# Fitting a Minibinder to the Ribonuclease P Protein

How can a small protein grip a surface that mixes positive charge with hydrophobic side chains? Burying nonpolar groups is generally favorable, but taking water away from a charge is costly. The ribonuclease P protein component from Chloroflexota poses this problem to a 64-residue, two-helix minibinder. All structures and binding effects here are a model's informed guesses, not measurements.

Target sequence: MRGEHYLSKSTQFSLVHDEGRSWTTKEIVLKALPNGLGSSRFGFVVSRRVGKAVVRNLVKRRLREITRQTPVQPGWDIIFIARIPAAKVKYNNLDKSVRKLLARAGLIVGENEGNRPDID

Starting binder sequence: QEEEEEEGEEEIKEYIFYRKEEKISKLYNKFEEAEEKGDKEGAAIIEEKLQKAIYDLFKFIMNN

Predicted complex (target, then binder):
């Protein structure tokens, strides 16, 4: 019953890039676009200029774990883009950053702390 | 010789990447300052600049 899926095709990433909306913290950028499906899909982008392969893989693994543990609204294609500080912060700081972004975007299930619903 | 040309191209791309990252960092700092002051109009303007800067960075990452 877990509805989480991952983005894997370049066309999926390009569509979110072209049409999605963005939010950022110091550590992470979130881009999101409605997908018209019954589940949400996650992509994780860590430029090779953020760090060496071991570091980049660690950041990706942490982001996957955080998103797996966070109750995200269905129906969205969501990309996290690691910023340079993402490679240098502790797991808990990254977790807070990701949750903050999801909340700002209105994507957390059962939380309405953002009181700014937009229409259309 | 190919490796030297590829290293030079990567140094240029690294420079471009860091410049784009720095632009986002500066805009984000200004966004936080506007929010702390309660400047909603200023924060909205900066947020639109952030949209454009993030679009530009992600396009660079996808292509390079």

Each design makes substitutions in the template, the best binder so far.

## 1. K13L and K59S

Plainly put, do K13L and K59S together help or harm binding?

Prediction: They help.

Binder K59 rests against target H17, whereas S59 hydrogen-bonds to it, and binder Y55 loses its backbone hydrogen bond to that histidine. Position 13 only grazes target R49, before and after. The serine's bond may contribute, but neither substitution is tested alone. Both enter the template.

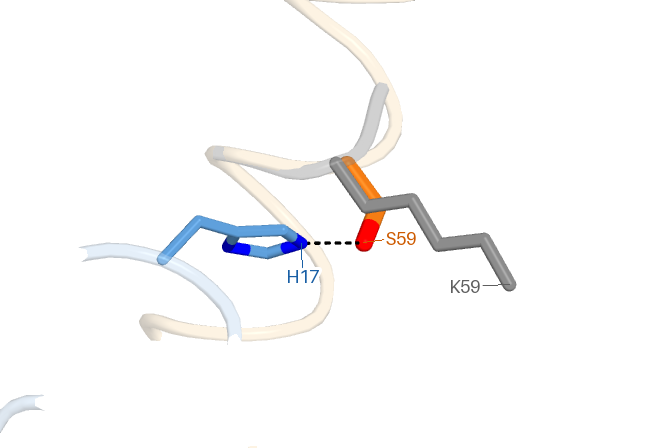
K59S beside target H17, with the old side chain gray, the new one orange and the target residue blue. Dashes in these pictures mark polar contacts in a single prediction; the text goes by what most predictions agree on, which may be fewer bonds.

## 2. F58T

What should we expect from F58T relative to the template?

Prediction: Binding is likely to be greatly impaired.

Binder F58 nestles among target H17, K31, V45, I79 and I81. Threonine hydrogen-bonds to H17 and still meets K31 and I81, but no longer reaches V45 or I79. New hydrogen bonds, here and elsewhere, apparently cannot replace the ring's hydrophobic packing.

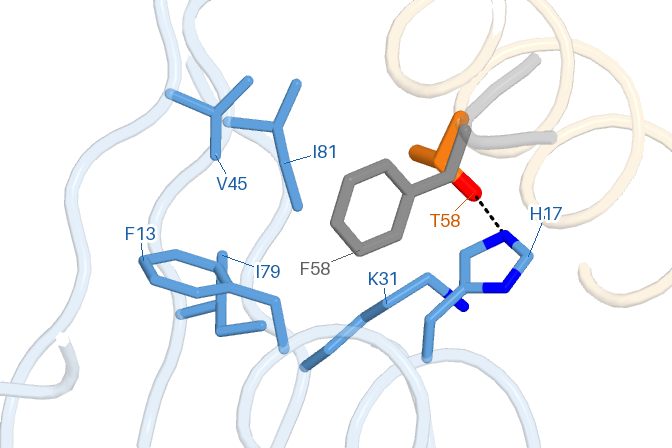
F58T among target F13, H17, K31, V45, I79 and I81.

## 3. I54F and F58A

Is binding enhanced by I54F with F58A?

Prediction: No, it is sharply diminished.

In the template, I54 lies against target S22, T24 and V29, one helical turn from binder F58. The variant cannot be placed reliably, so its contacts are unknown. Losing the ring at 58 is a plausible cause, given design 2, though I54F may also contribute.

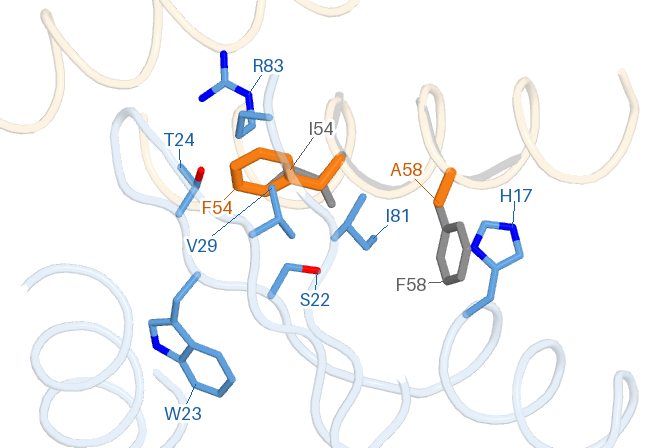
I54F and F58A laid onto the template's pose, near target H17, S22, T24, V29 and I81.

## 4. Y28L

Does Y28L strengthen or weaken binding?

Prediction: It strengthens binding.

Leucine touches target T24, T25 and K26, just as tyrosine does, and binder E47 gains a salt bridge to target R21. Perhaps the smaller hydrophobic side chain lets the helices settle more comfortably. Y28L joins the template.

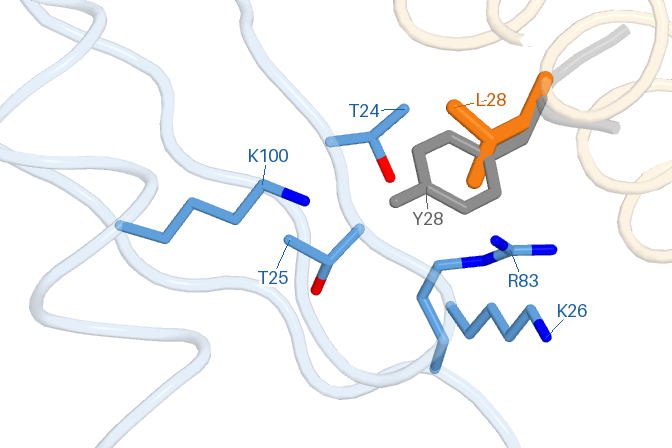
Y28L with target T24, T25, K26, R83 and K100.

## 5. I54K

Does the I54K variant lose affinity?

Prediction: Yes, a great deal.

Isoleucine covers target S22, T24 and V29, while the lysine variant has no dependable modelled arrangement. Presumably this strand surface suits a compact nonpolar group better than a charge that needs water.

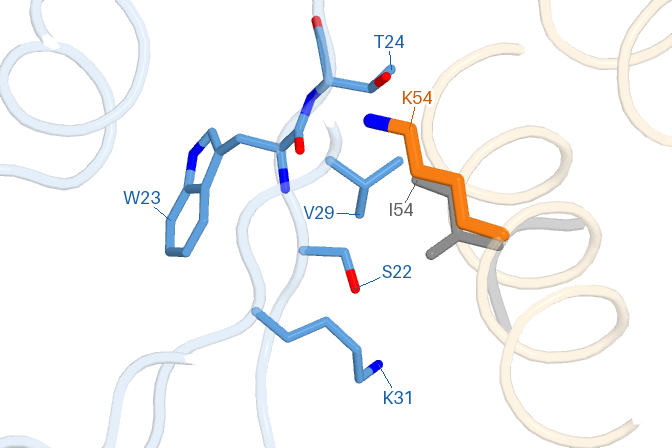
I54K laid onto the template's pose, near target S22, T24, V29 and K31.

## 6. F58Y

Does F58Y help binding or harm it?

Prediction: It harms binding.

Both rings meet target H17, K31, V45, I79 and I81, so the contacts do not explain the loss. One possibility is that tyrosine's hydroxyl is poorly accommodated in this largely hydrophobic patch.

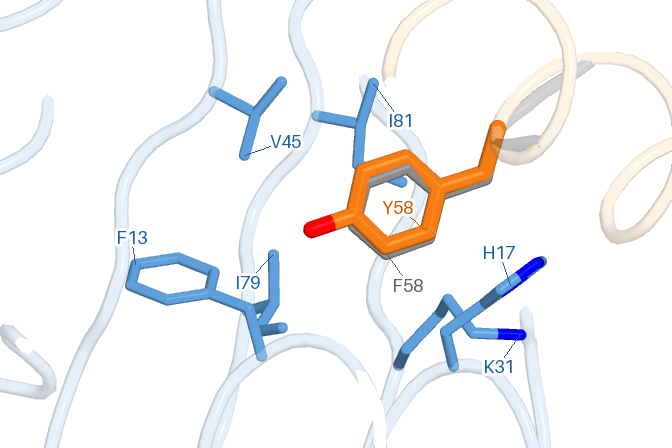
F58Y among target F13, H17, K31, V45, I79 and I81.

## 7. E47Q

How should E47Q bind compared with the template?

Prediction: Probably far less well.

Glutamine keeps roughly the shape of glutamate but drops its charge. The salt bridge to target R21 disappears, as does binder Y55's hydrogen bond to target D18. Negative charge appears to matter here.

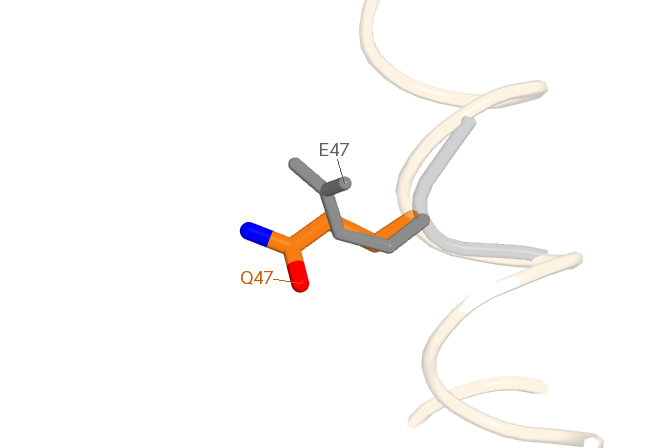
E47Q, with the template binder laid onto the variant's pose.

## 8. I46V and E47D

Do I46V and E47D together enhance binding?

Prediction: No, it is essentially unaltered.

Binder position 46 makes no lasting target contact with either side chain, and the shorter D47 loses the bridge to target R21. Set beside E47Q, this suggests that charge near a basic surface matters more than that particular bridge, although I46V complicates the comparison. The template stays unchanged.

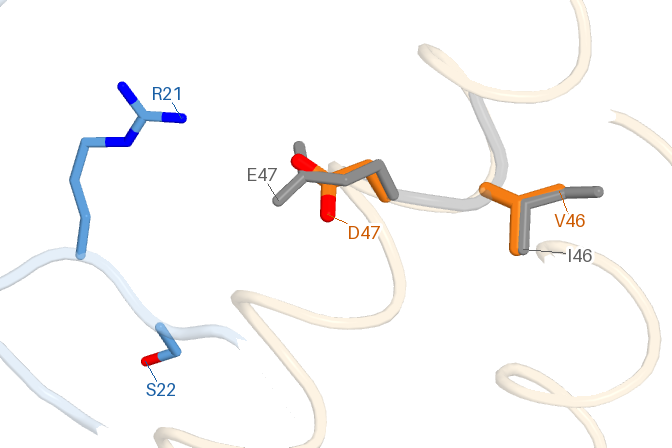
I46V and E47D with target R21 and S22.

## 9. L50E and I61Q

Do L50E and I61Q make binding stronger or weaker?

Prediction: Much weaker.

Position 50 still brushes target T24, and position 61 still rests on target S47. Elsewhere, binder L28 leaves target T24 and binder E47 loses its salt bridge. Making two hydrophobic positions polar may unsettle the interface, but their effects cannot be separated.

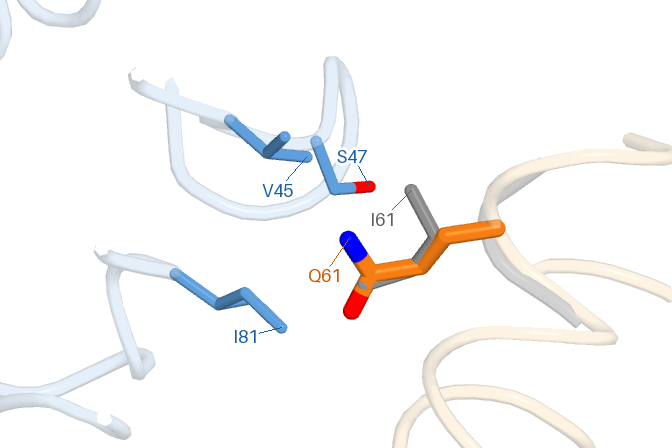
I61Q beside target V45, S47 and I81.

## 10. E21S and F58Y

Is affinity lost when E21S accompanies F58Y?

Prediction: Yes, the loss is large.

Binder E21 lies against target R83 and I84, holding R83 through a salt bridge and a backbone hydrogen bond. No trustworthy pose emerges for the variant. F58Y alone costs less, suggesting that the short, neutral serine adds to the damage.

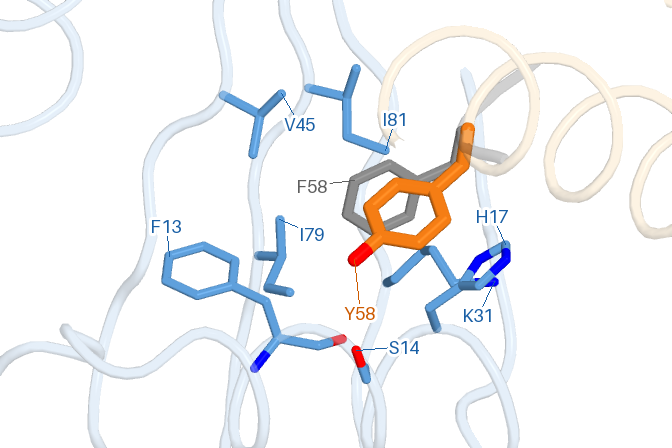
F58Y laid onto the template's pose, near target H17, K31, V45, I79 and I81.

## 11. M62Q

Is M62Q helpful or harmful to binding?

Prediction: Very harmful.

Binder M62 leans on target S14 and H17. With glutamine, the binder's placement becomes uncertain. The two side chains are similar in length, so the polar amide is the likelier difficulty.

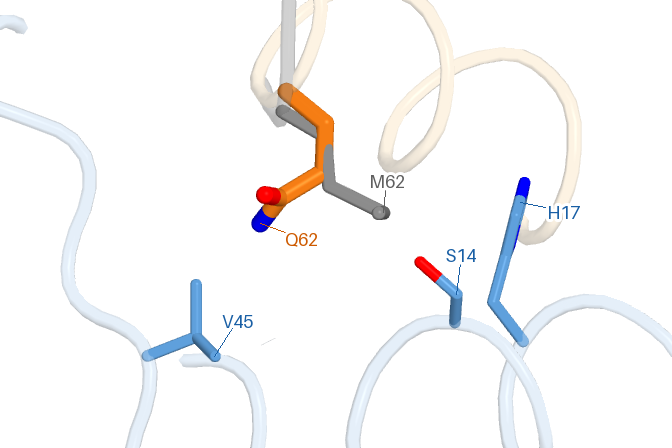
M62Q laid onto the template's pose, near target S14, H17 and V45.

## 12. Y55L

What outcome do we expect for Y55L against the template?

Prediction: Binding is likely impaired.

Tyrosine touches target H17 and hydrogen-bonds to target D18. Leucine keeps the H17 contact and adds a backbone hydrogen bond there, but has no hydroxyl for D18, which may explain the decline. Nearby, binder I54 gains contact with target K31, while binder M62 leaves target S14.

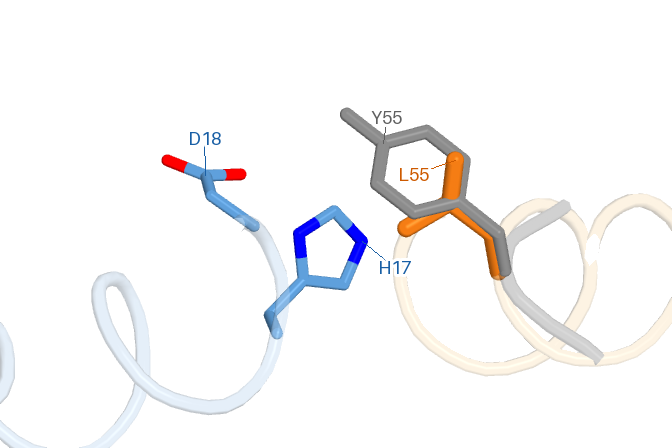
Y55L beside target H17 and D18.

## 13. I24Q

Is binding enhanced by I24Q?

Prediction: No, it is diminished.

Either side chain lies against target R83. However, binder E21 loses its backbone hydrogen bond to that arginine, binder E47 its salt bridge, and binder I54 its contact with target V29. Closer contact between binder L50 and target T24 seemingly fails to compensate.

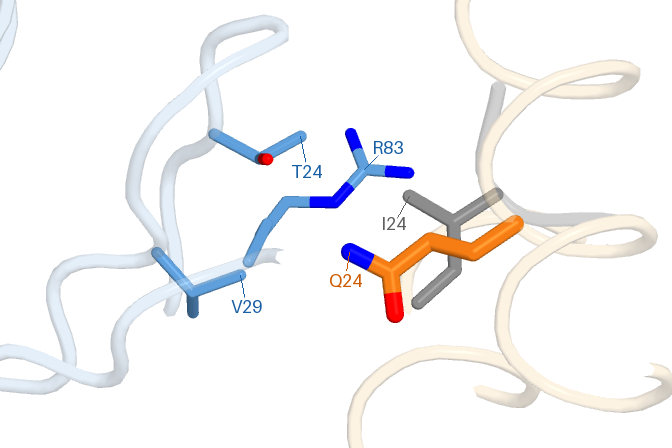
I24Q with target T24, V29 and R83.

## 14. L28I and F58Y

Does pairing L28I with F58Y strengthen or weaken binding?

Prediction: It weakens binding greatly.

Binder I28 retains target T24 but loses T25 and K26. Y58 keeps the ring's partners, while binder M62 leaves target S14 and H17. The loss exceeds that of F58Y alone, so isoleucine's branching near the backbone probably suits this loop poorly.

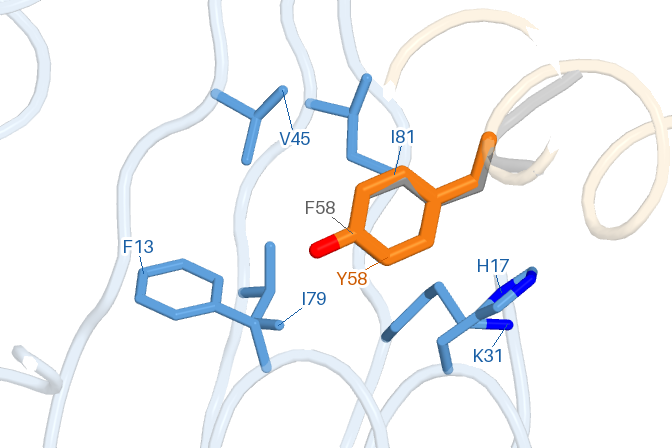
F58Y with target F13, H17, K31, V45, I79 and I81.

## 15. Q51F

Does Q51F cost the binder affinity?

Prediction: Yes, heavily.

Binder Q51 lies along target R21 and S22 and hydrogen-bonds to the S22 backbone. Phenylalanine is bulkier and its ring cannot make that bond. Either difference could matter, but the modelled complex is too uncertain to tell.

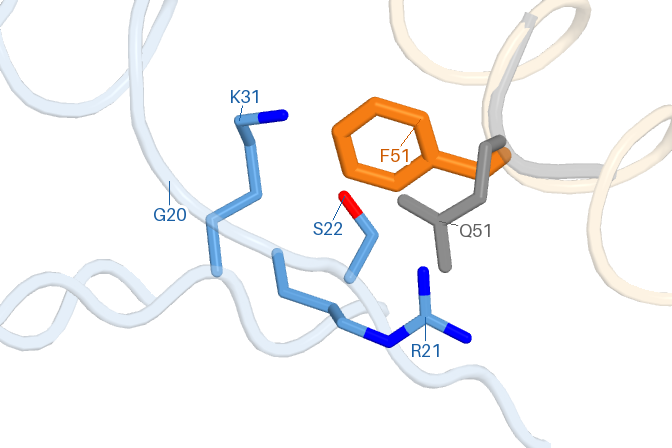
Q51F laid onto the template's pose, near target G20, R21, S22 and K31.

## 16. E10Y

Simply put, does E10Y help or harm binding?

Prediction: It harms binding.

Binder E10 forms salt bridges with target R48 and R49, whereas tyrosine finds no steady partner. Lost attraction to these arginines is the simplest interpretation.

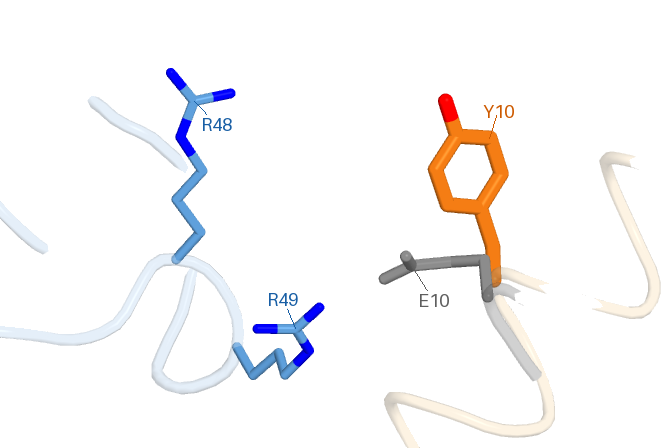
E10Y with target R48 and R49.

## 17. E21W

How should E21W fare relative to the template?

Prediction: Binding is likely to be severely impaired.

Tryptophan puts a large neutral ring where glutamate pairs with target R83 and touches I84, and no convincing pose results. Small and large neutral replacements both appear in poor designs, which points to a need for the carboxylate.

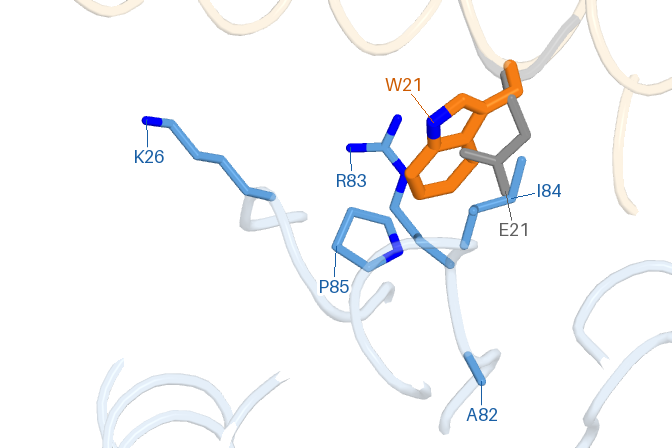
E21W laid onto the template's pose, near target K26, R83 and I84.

## 18. L28E

Does L28E enhance binding?

Prediction: No, it is greatly diminished.

Glutamate trades leucine's packing against target T24, T25 and K26 for a hydrogen bond to T24 and a salt bridge to target R83. Binder E21 gains a hydrogen bond to the backbone of target I84, but binder I24 and I54 lose target R83 and V29, respectively. The polar gains apparently do not repay the lost packing.

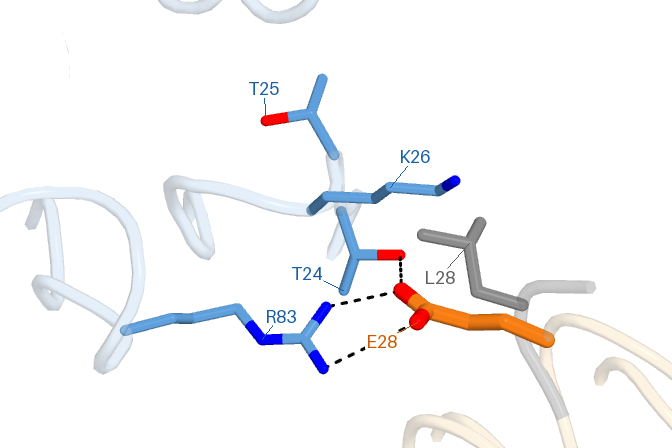
L28E with target T24, T25, K26 and R83.

## What the target asks of a binder

The best overall is design 4, which carries K13L, Y28L and K59S. It is predicted to bind far better than the starting binder, and its interface is modelled with confidence.

Final sequence: QEEEEEEGEEEILEYIFYRKEEKISKLLNKFEEAEEKGDKEGAAIIEEKLQKAIYDLFSFIMNN

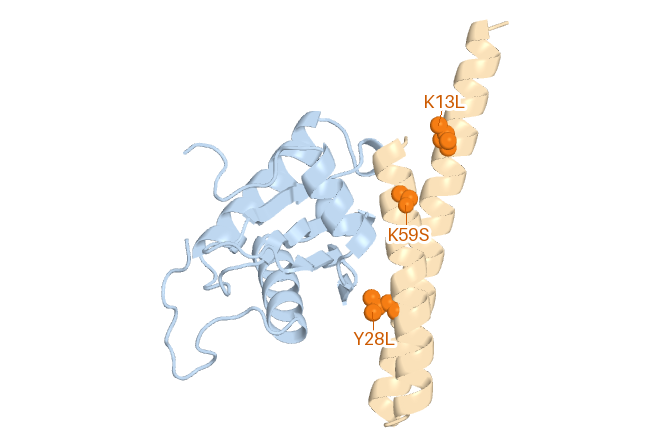
The final complex, with the target pale blue, the binder pale orange and the side chains changed by K13L, Y28L and K59S as orange spheres.

The predictions favor a binder with a hydrophobic center: F58 against target V45, I79 and I81, flanked by I54 and M62. On the binder's first helix, they favor I24 beside target R83 and leucine at 28 against the target's T24 to K26 stretch.

Around that center, they favor acidic side chains at binder positions 10, 21 and 47, facing the target's arginines, along with hydrogen bonds from binder Q51 and Y55 to target S22 and D18, respectively. Binder L13 and S59 are supported only as a pair.

They argue against shrinking or hydroxylating the ring at 58, making the hydrophobic contacts polar, or neutralizing those acids. Even on this basic surface, an added salt bridge is not expected to help if it sacrifices good packing.